Fitting a nanobody to the thioesterase YbgC

A tyrosine on one strand of the target offers a binder both an aromatic ring and a stretch of accessible backbone, with aspartates on one side and a leucine on the other. The target is the acyl-CoA thioester hydrolase YbgC from Alphaproteobacteria, and the binder is a nanobody. Every structure and outcome described here is a computed prediction, not a measurement.

Target sequence: MTHRLPIRVYYEDTDMAGIVYYANYLKFIERGRTEFVRELGVDQRQLKEDEGIVFAVRHVDADYLGSAKFDDMLSVETTIETITGVRLVFRQDVRRDGDLLFTALVTIVAINEAGAPARLPANIRRKLH

Starting nanobody: EVQLVESGGGVVQPGGSLRLSCAASGFTLSSYFMYWYRQAAGIERELIASINKWGRTEYADSVKGRFTISRDNSENTMYLQMNSLRAEDTGLYYCVKVDTRVRGSFIVEKVWGQGTLVTVSS

The two are predicted to dock like this:
Amino acid sequence: MTHRLPIRVYYEDTDMAGIVYYANYLKFIERGRTEFVRELGVDQRQLKEDEGIVFAVRHVDADYLGSAKFDDMLSVETTIETITGVRLVFRQDVRRDGDLLFTALVTIVAINEAGAPARLPANIRRKLH
Amino acid sequence: EVQLVESGGGVVQPGGSLRLSCAASGFTLSSYFMYWYRQAAGIERELIASINKWGRTEYADSVKGRFTISRDNSENTMYLQMNSLRAEDTGLYYCVKVDTRVRGSFIVEKVWGQGTLVTVSS
Repeated sequence: MTHRLPIRVYYEDTDMAGIVYYANYLKFIERGRTEFVRELGVDQRQLKEDEGIVFAVRHVDADYLGSAKFDDMLSVETTIETITGVRLVFRQDVRRDGDLLFTALVTIVAINEAGAPARLPANIRRKLH
Repeated sequence: EVQLVESGGGVVQPGGSLRLSCAASGFTLSSYFMYWYRQAAGIERELIASINKWGRTEYADSVKGRFTISRDNSENTMYLQMNSLRAEDTGLYYCVKVDTRVRGSFIVEKVWGQGTLVTVSS
């Protein structure tokens, strides 16, 4: 199952060379993860309020493969690569018209109020099967 | 320095098969996004296959189901298995390493091999 989020590139996203500043791809994919997790039925605000659990990015392994420019329409594509009871790895691709511009494996863990690893929410854990 | 040397091109009949090799030196091939491109006379280079550092492959629609990209990490070599070759597959085939450097912004550079010629003719 691939979640897709359209993102238009604005001037604020670009640098002096007229292309998307490299760090902003991380912002684009964060939006993709938030919306994908929402569609899986996870309310992150409620999860924090009720259980003291938040998601944290443990690791990002990325490749920058092409440039995007002002007014490009990008697709942030998010897929579950692997999942255990405690770790969730997303594969996140950013494309323009099918062309792959950026790809990453993003490792997410749930952490509790003590800052220690916690079990992933049941909505996400059901994807283990 | 970084070197990419293609081999395995040749003349083959329609419907035939060839296996291209790309020997890499100066870097670990499996740590990078690698591409196969091809170029027919008078046409722009076409991306036909890719393999990423995690082993995921993608193919152009024109070759999907007929071509297979793979690699042998112990030999630091990438391959393109080409089956069911057609006249339109004739061209110069390049292996390509993607380099990205960040200096205020990022620059994506491609390192190209010299190419190996594939001719499909009866």

Each step alters the best design so far, called the incumbent, and is judged against it.

In the nanobody's CDR2, R56 rests against target R91, close to the like charges of that residue and target R95. What does R56I do? The replacement is predicted to be tolerated, with no real change, and the start remains the incumbent. Isoleucine still touches R91, and removing the apparent repulsion brings no clear benefit.

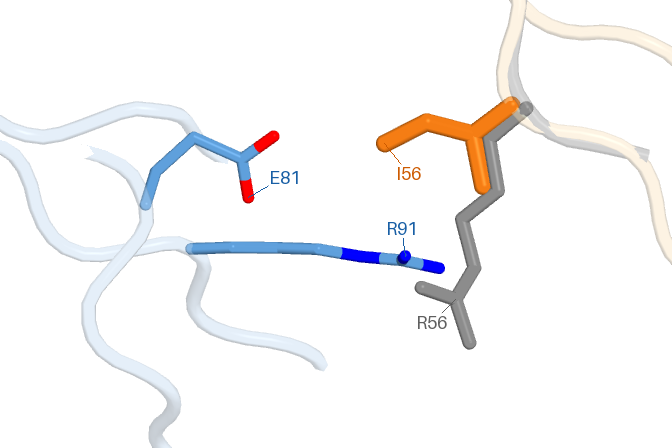
R56I near target E81 and R91, with the old side chain in gray, the new one in orange and target residues in blue. Only one of the repeated predictions is pictured each time, with dashes for its possible hydrogen bonds; the text counts only contacts that most of the models share.

T100, in CDR3, lies against target Y64 and hydrogen-bonds to its backbone. How does the similarly shaped T100V fare? It scores below the incumbent. The variant cannot be placed reliably on the target, plausibly because valine lacks threonine's hydrogen-bonding hydroxyl.

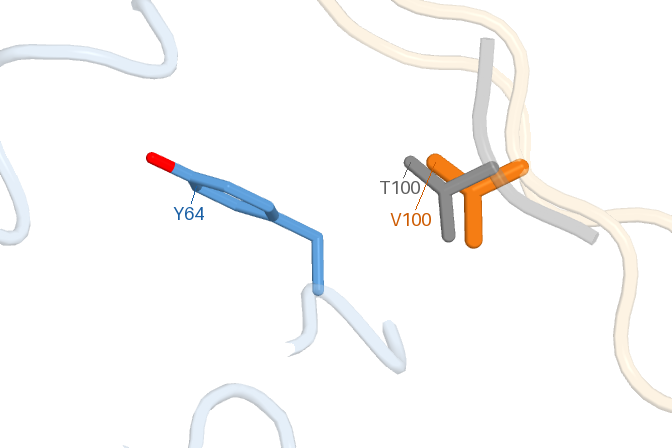
T100V beside target Y64.

What about T100R, which offers the same Y64 backbone a longer side chain with donors of its own? The modelled interaction gets weaker. No dependable arrangement emerges, and arginine may simply be too long to fit where threonine does.

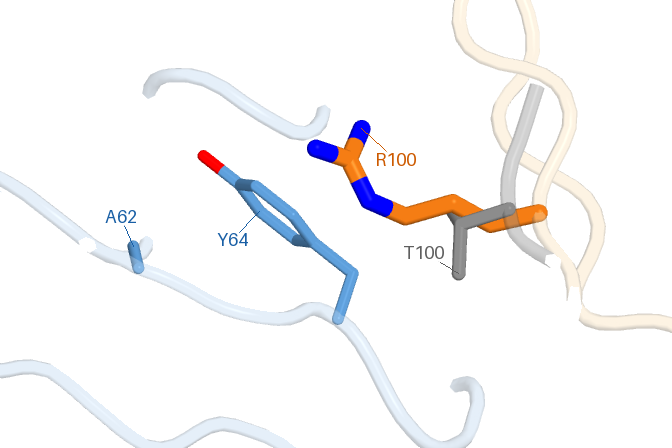
T100R with target A62 and Y64.

K53, in CDR2, forms salt bridges with target D61 and D63 and leans on the latter. What follows from K53S? This step is predicted to be damaging. The nanobody's position becomes uncertain, probably because a short, neutral serine cannot pair with the aspartates as lysine does.

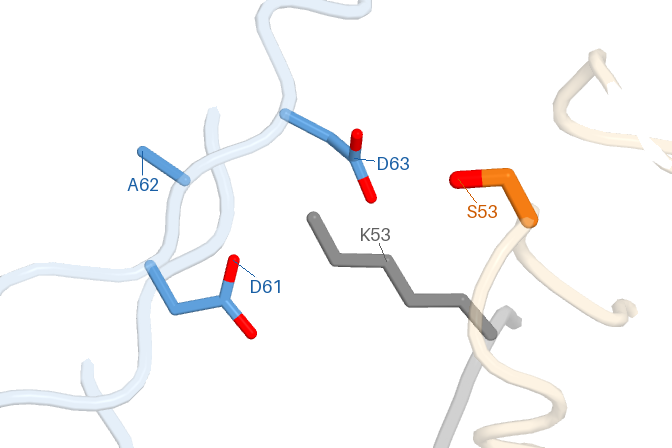
K53S with target D61, A62 and D63.

How does R56S compare, putting a small polar residue where the nanobody's arginine meets target R91? It scores below the incumbent and yields no trustworthy complex. Since isoleucine is tolerated here, the likely loss is bulk against R91 rather than charge.

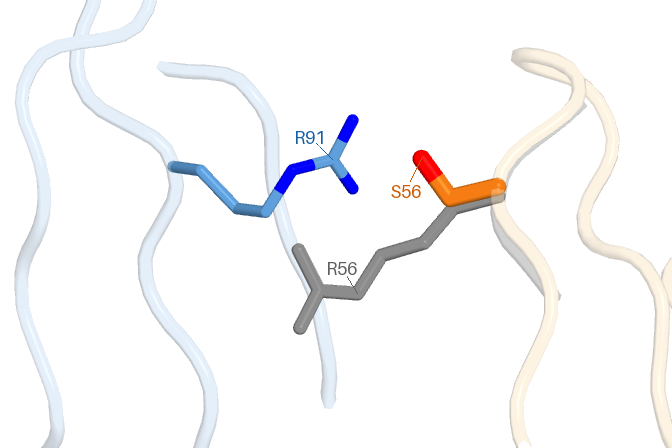
R56S beside target R91.

K53Q keeps much of the length of the nanobody lysine that bridges to target D61 and D63. Which way does it go? The modelled interaction weakens, and the placement is again doubtful. Taken with serine, glutamine suggests that polarity alone cannot stand in for positive charge.

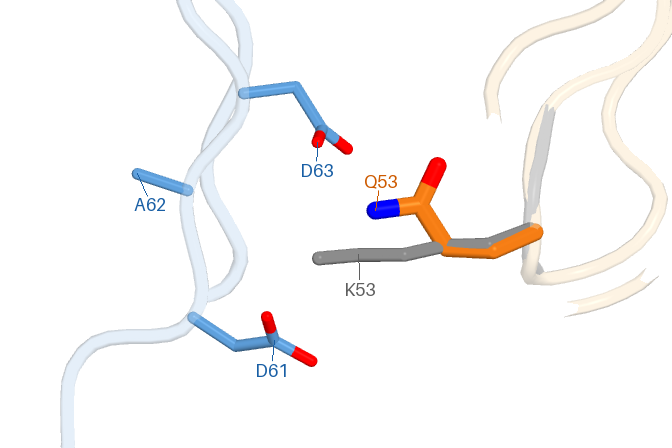
K53Q laid onto the earlier design's pose, with target D61, A62 and D63.

W54, in CDR2, hydrogen-bonds to target D61 and lies across D61, A104 and L105. What is the effect of W54L? It is predicted to be damaging. There is no reliable structure to inspect, but leucine has neither the broad ring nor the NH donor of tryptophan, and either could matter.

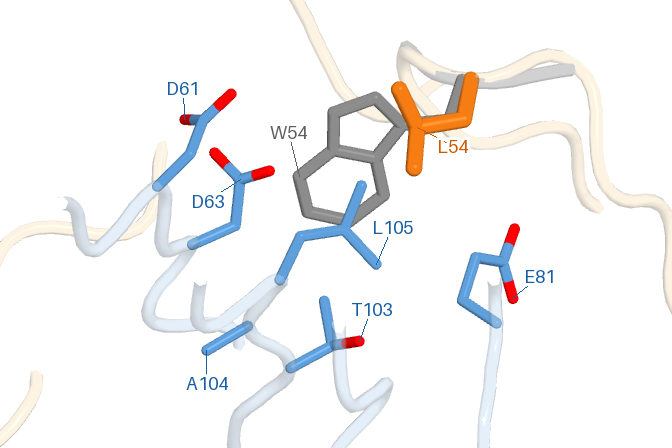
W54L laid onto the earlier design's pose, with target D61, D63, E81, T103, A104 and L105.

In CDR3, V98 only grazes target L65, while F106 nestles among target Y22, Y25, Y64, G66 and S67. What happens with V98G+F106W? The pair scores below the incumbent, with its contacts unresolved. Glycine may loosen the loop, or tryptophan may crowd the site; this step cannot separate the two.

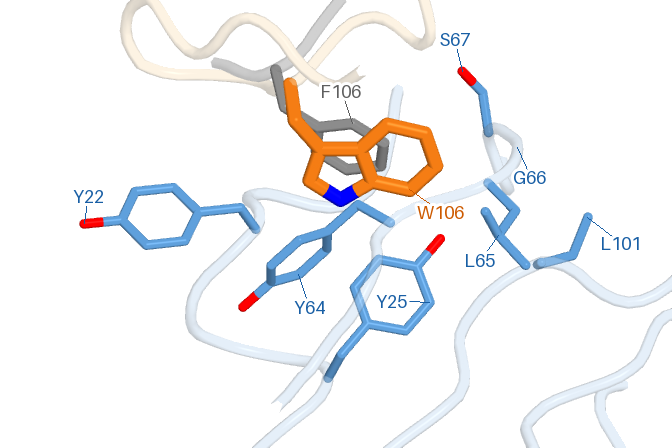
F106W with target Y22, Y25, Y64, L65, G66, S67 and L101.

T100I adds hydrocarbon where the nanobody's threonine touches target Y64 and bonds to its backbone. How does that trade work out? The modelled interaction gets weaker, and no convincing fit appears. Valine, arginine and isoleucine together point to a need for a small side chain with a hydroxyl.

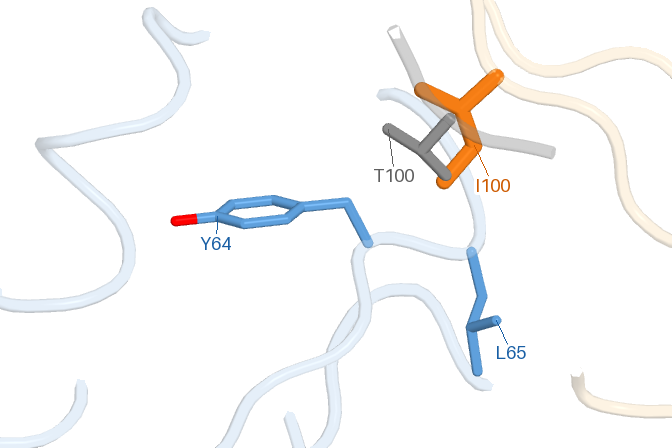
T100I with target Y64 and L65.

V108, in CDR3, sits against target L65. What does V108Q bring? The replacement is predicted to be damaging. With the geometry unsettled, a reasonable guess is that a flexible, polar amide makes a poorer partner for leucine than compact, nonpolar valine.

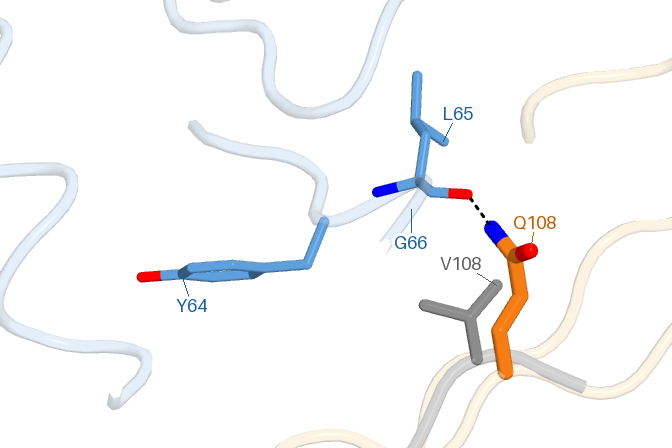
V108Q with target Y64, L65 and G66.

What of W54N+V102W, which shrinks the CDR2 residue covering target D61, A104 and L105 and enlarges the CDR3 valine touching target Y22? It scores below the incumbent, which is still the starting design. The complex is too uncertain to read. Losing the ring at 54 would fit the result for W54L, though the bulk at 102 could also contribute.

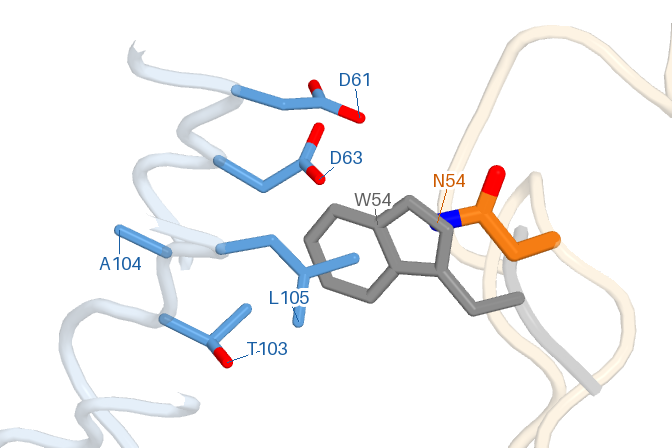
W54N with target D61, D63, T103, A104 and L105.

F106R puts a charged group in place of the nanobody ring that meets target Y22, Y25, Y64, G66 and S67. How does the site respond? The modelled interaction gets weaker, leaving no clear docking position. Arginine can stack on tyrosines, but this cluster seems to prefer a neutral ring.

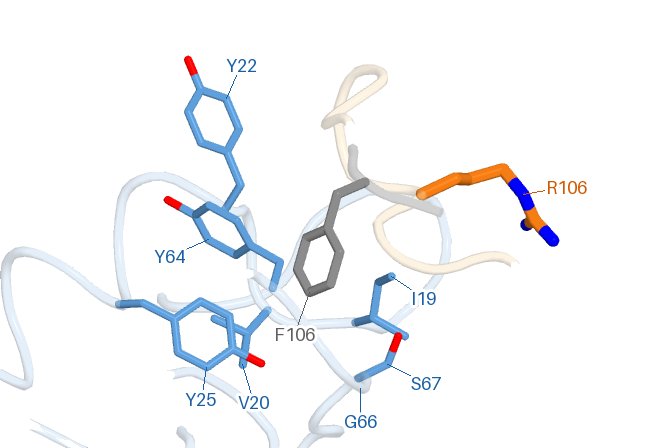
F106R with target I19, V20, Y22, Y25, Y64, G66 and S67.

F33, in CDR1, touches target L65, L100 and T103, and the nanobody's K53 pairs with target D61 and D63. Where does F33V+K53R land? It scores above the incumbent, and both replacements are carried forward. V33 contacts target D63 and L65, R53 keeps the salt bridges, and the nanobody's R56 no longer lies close to target R95. Arginine's broad charged head may span the aspartates better, or valine may let the surfaces settle together, but neither can be credited alone.

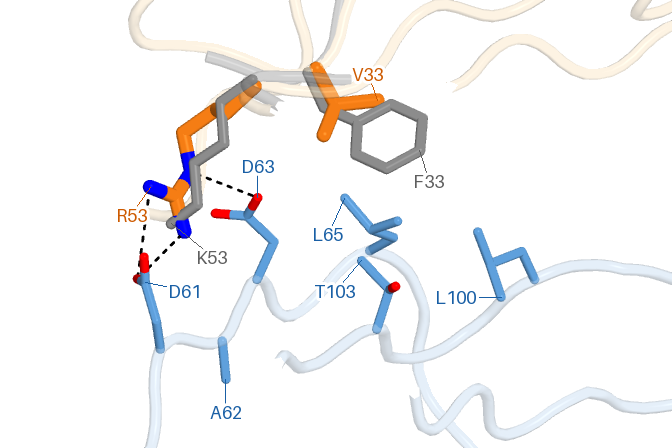
F33V+K53R with target D61, A62, D63, L65, L100 and T103.

In this new incumbent, V102 of CDR3 has no consistent contact with the target. What difference does V102I make? The modelled interaction gets stronger, and the replacement is kept. I102 reaches target Y22 and Y64, while the nanobody's F106 now also touches target I19. The extra carbon probably fills a gap beside the tyrosines.

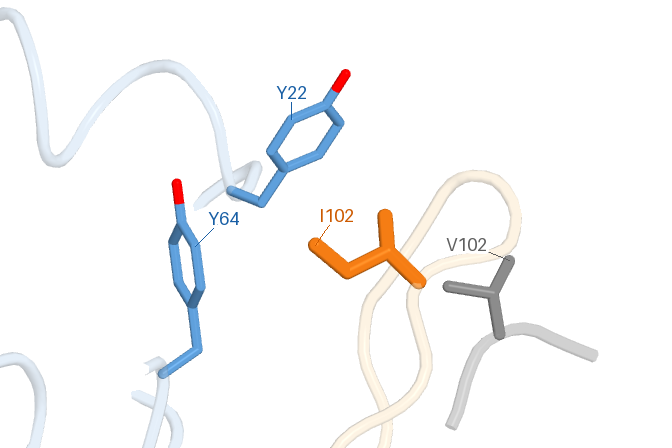
V102I with target Y22 and Y64.

W54F swaps one aromatic residue for another where the nanobody bonds to target D61 and covers A104 and L105. What is the result? The variant scores far below the incumbent. Phenylalanine still touches D61 and L105 but loses the hydrogen bond and the A104 contact, and target I19 now meets the nanobody's S105 instead of F106. As with leucine, the inference is that tryptophan's combination of breadth and a donor is hard to replace.

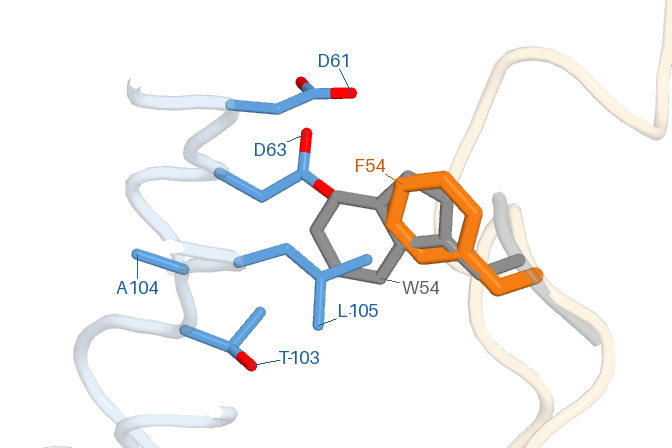
W54F with target D61, D63, T103, A104 and L105.

Y35, in CDR1, makes only glancing contact with target L65. How does Y35L turn out? It is predicted to be severely damaging, and the nanobody loses any well-defined placement. So slight a contact does not explain this. The tyrosine may instead support the nanobody's own binding loops.

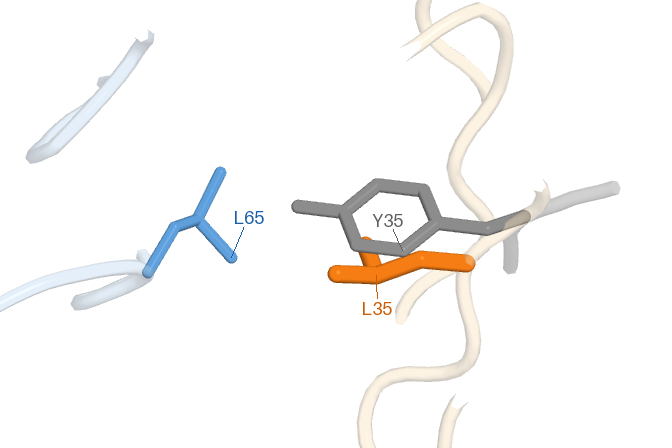
Y35L beside target L65.

The nanobody's F106 is now surrounded by target I19, Y22, Y25, Y64, G66 and S67. What comes of adding a hydroxyl with F106Y? This is predicted to be advantageous, and the variant becomes the incumbent. Tyrosine retains all those contacts and adds hydrogen bonds to Y25 and the backbone of G66. The gain likely comes from reaching polar partners without disturbing the fit of the ring.

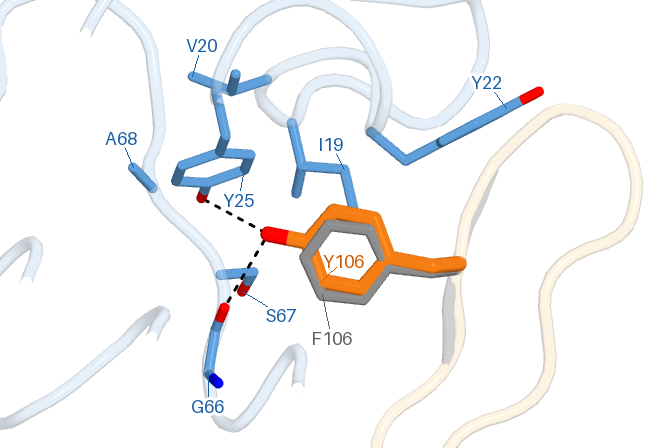
F106Y with target I19, V20, Y22, Y25, G66, S67 and A68.

The nanobody's V33 touches target D63 and L65, and its Y106 sits among the target tyrosines, bonded to Y25 and G66. How does V33F+Y106L compare? The modelled interaction gets weaker, so the incumbent stays. F33 adds a contact with target T103, but L106 keeps only Y64 and makes no hydrogen bonds. The nanobody's W54 also loses target T103 and A104, and its I102 loses Y64. The missing ring at 106 is a plausible cause, although the larger residue at 33 may share responsibility.

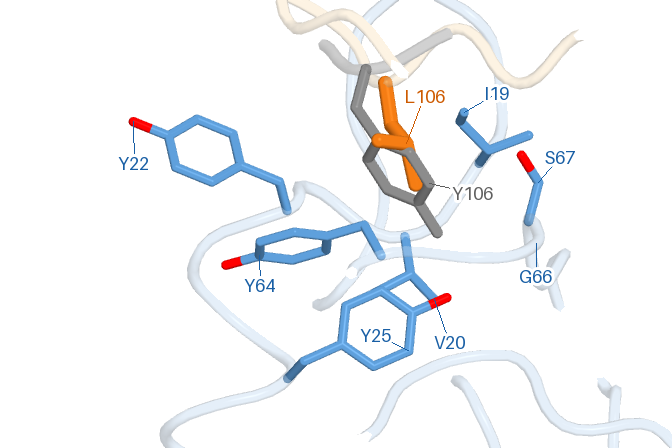
Y106L with target I19, V20, Y22, Y25, Y64, G66 and S67.

The best design overall carries F33V+K53R+V102I+F106Y. It scores far above the start, and its interface is predicted with moderate confidence.

Final nanobody: EVQLVESGGGVVQPGGSLRLSCAASGFTLSSYVMYWYRQAAGIERELIASINRWGRTEYADSVKGRFTISRDNSENTMYLQMNSLRAEDTGLYYCVKVDTRIRGSYIVEKVWGQGTLVTVSS

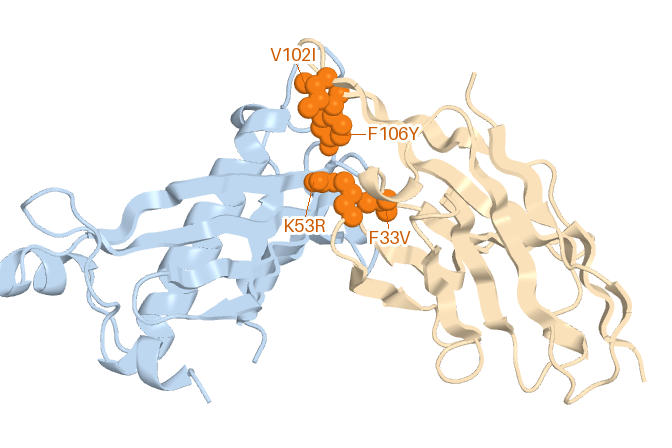
The whole final complex, with the target in pale blue, the nanobody in pale orange and the side chains that differ from the start as orange spheres.

What, then, does this target want from a binder? In CDR3, the predictions favor a tyrosine at 106 that fits among the target's tyrosines and hydrogen-bonds to Y25 and the G66 backbone. They also favor isoleucine at 102 against target Y22 and Y64, threonine at 100 for the Y64 backbone, and a nonpolar valine at 108 against target L65.

In CDR2, they favor a positive charge at 53 facing target D61 and D63, tryptophan at 54 for its broad ring and its bond to D61, and enough bulk at 56 to reach target R91, whether charged or not. In CDR1, they favor keeping tyrosine at 35, while valine at 33 is supported only together with arginine at 53.

The predictions argue against neutralizing 53, shrinking 54, cutting 56 down to serine, making 100 nonpolar or long, putting a charge at 106 and making 108 polar. They also counsel care at 35, where a residue with very little target contact still appears to matter a great deal.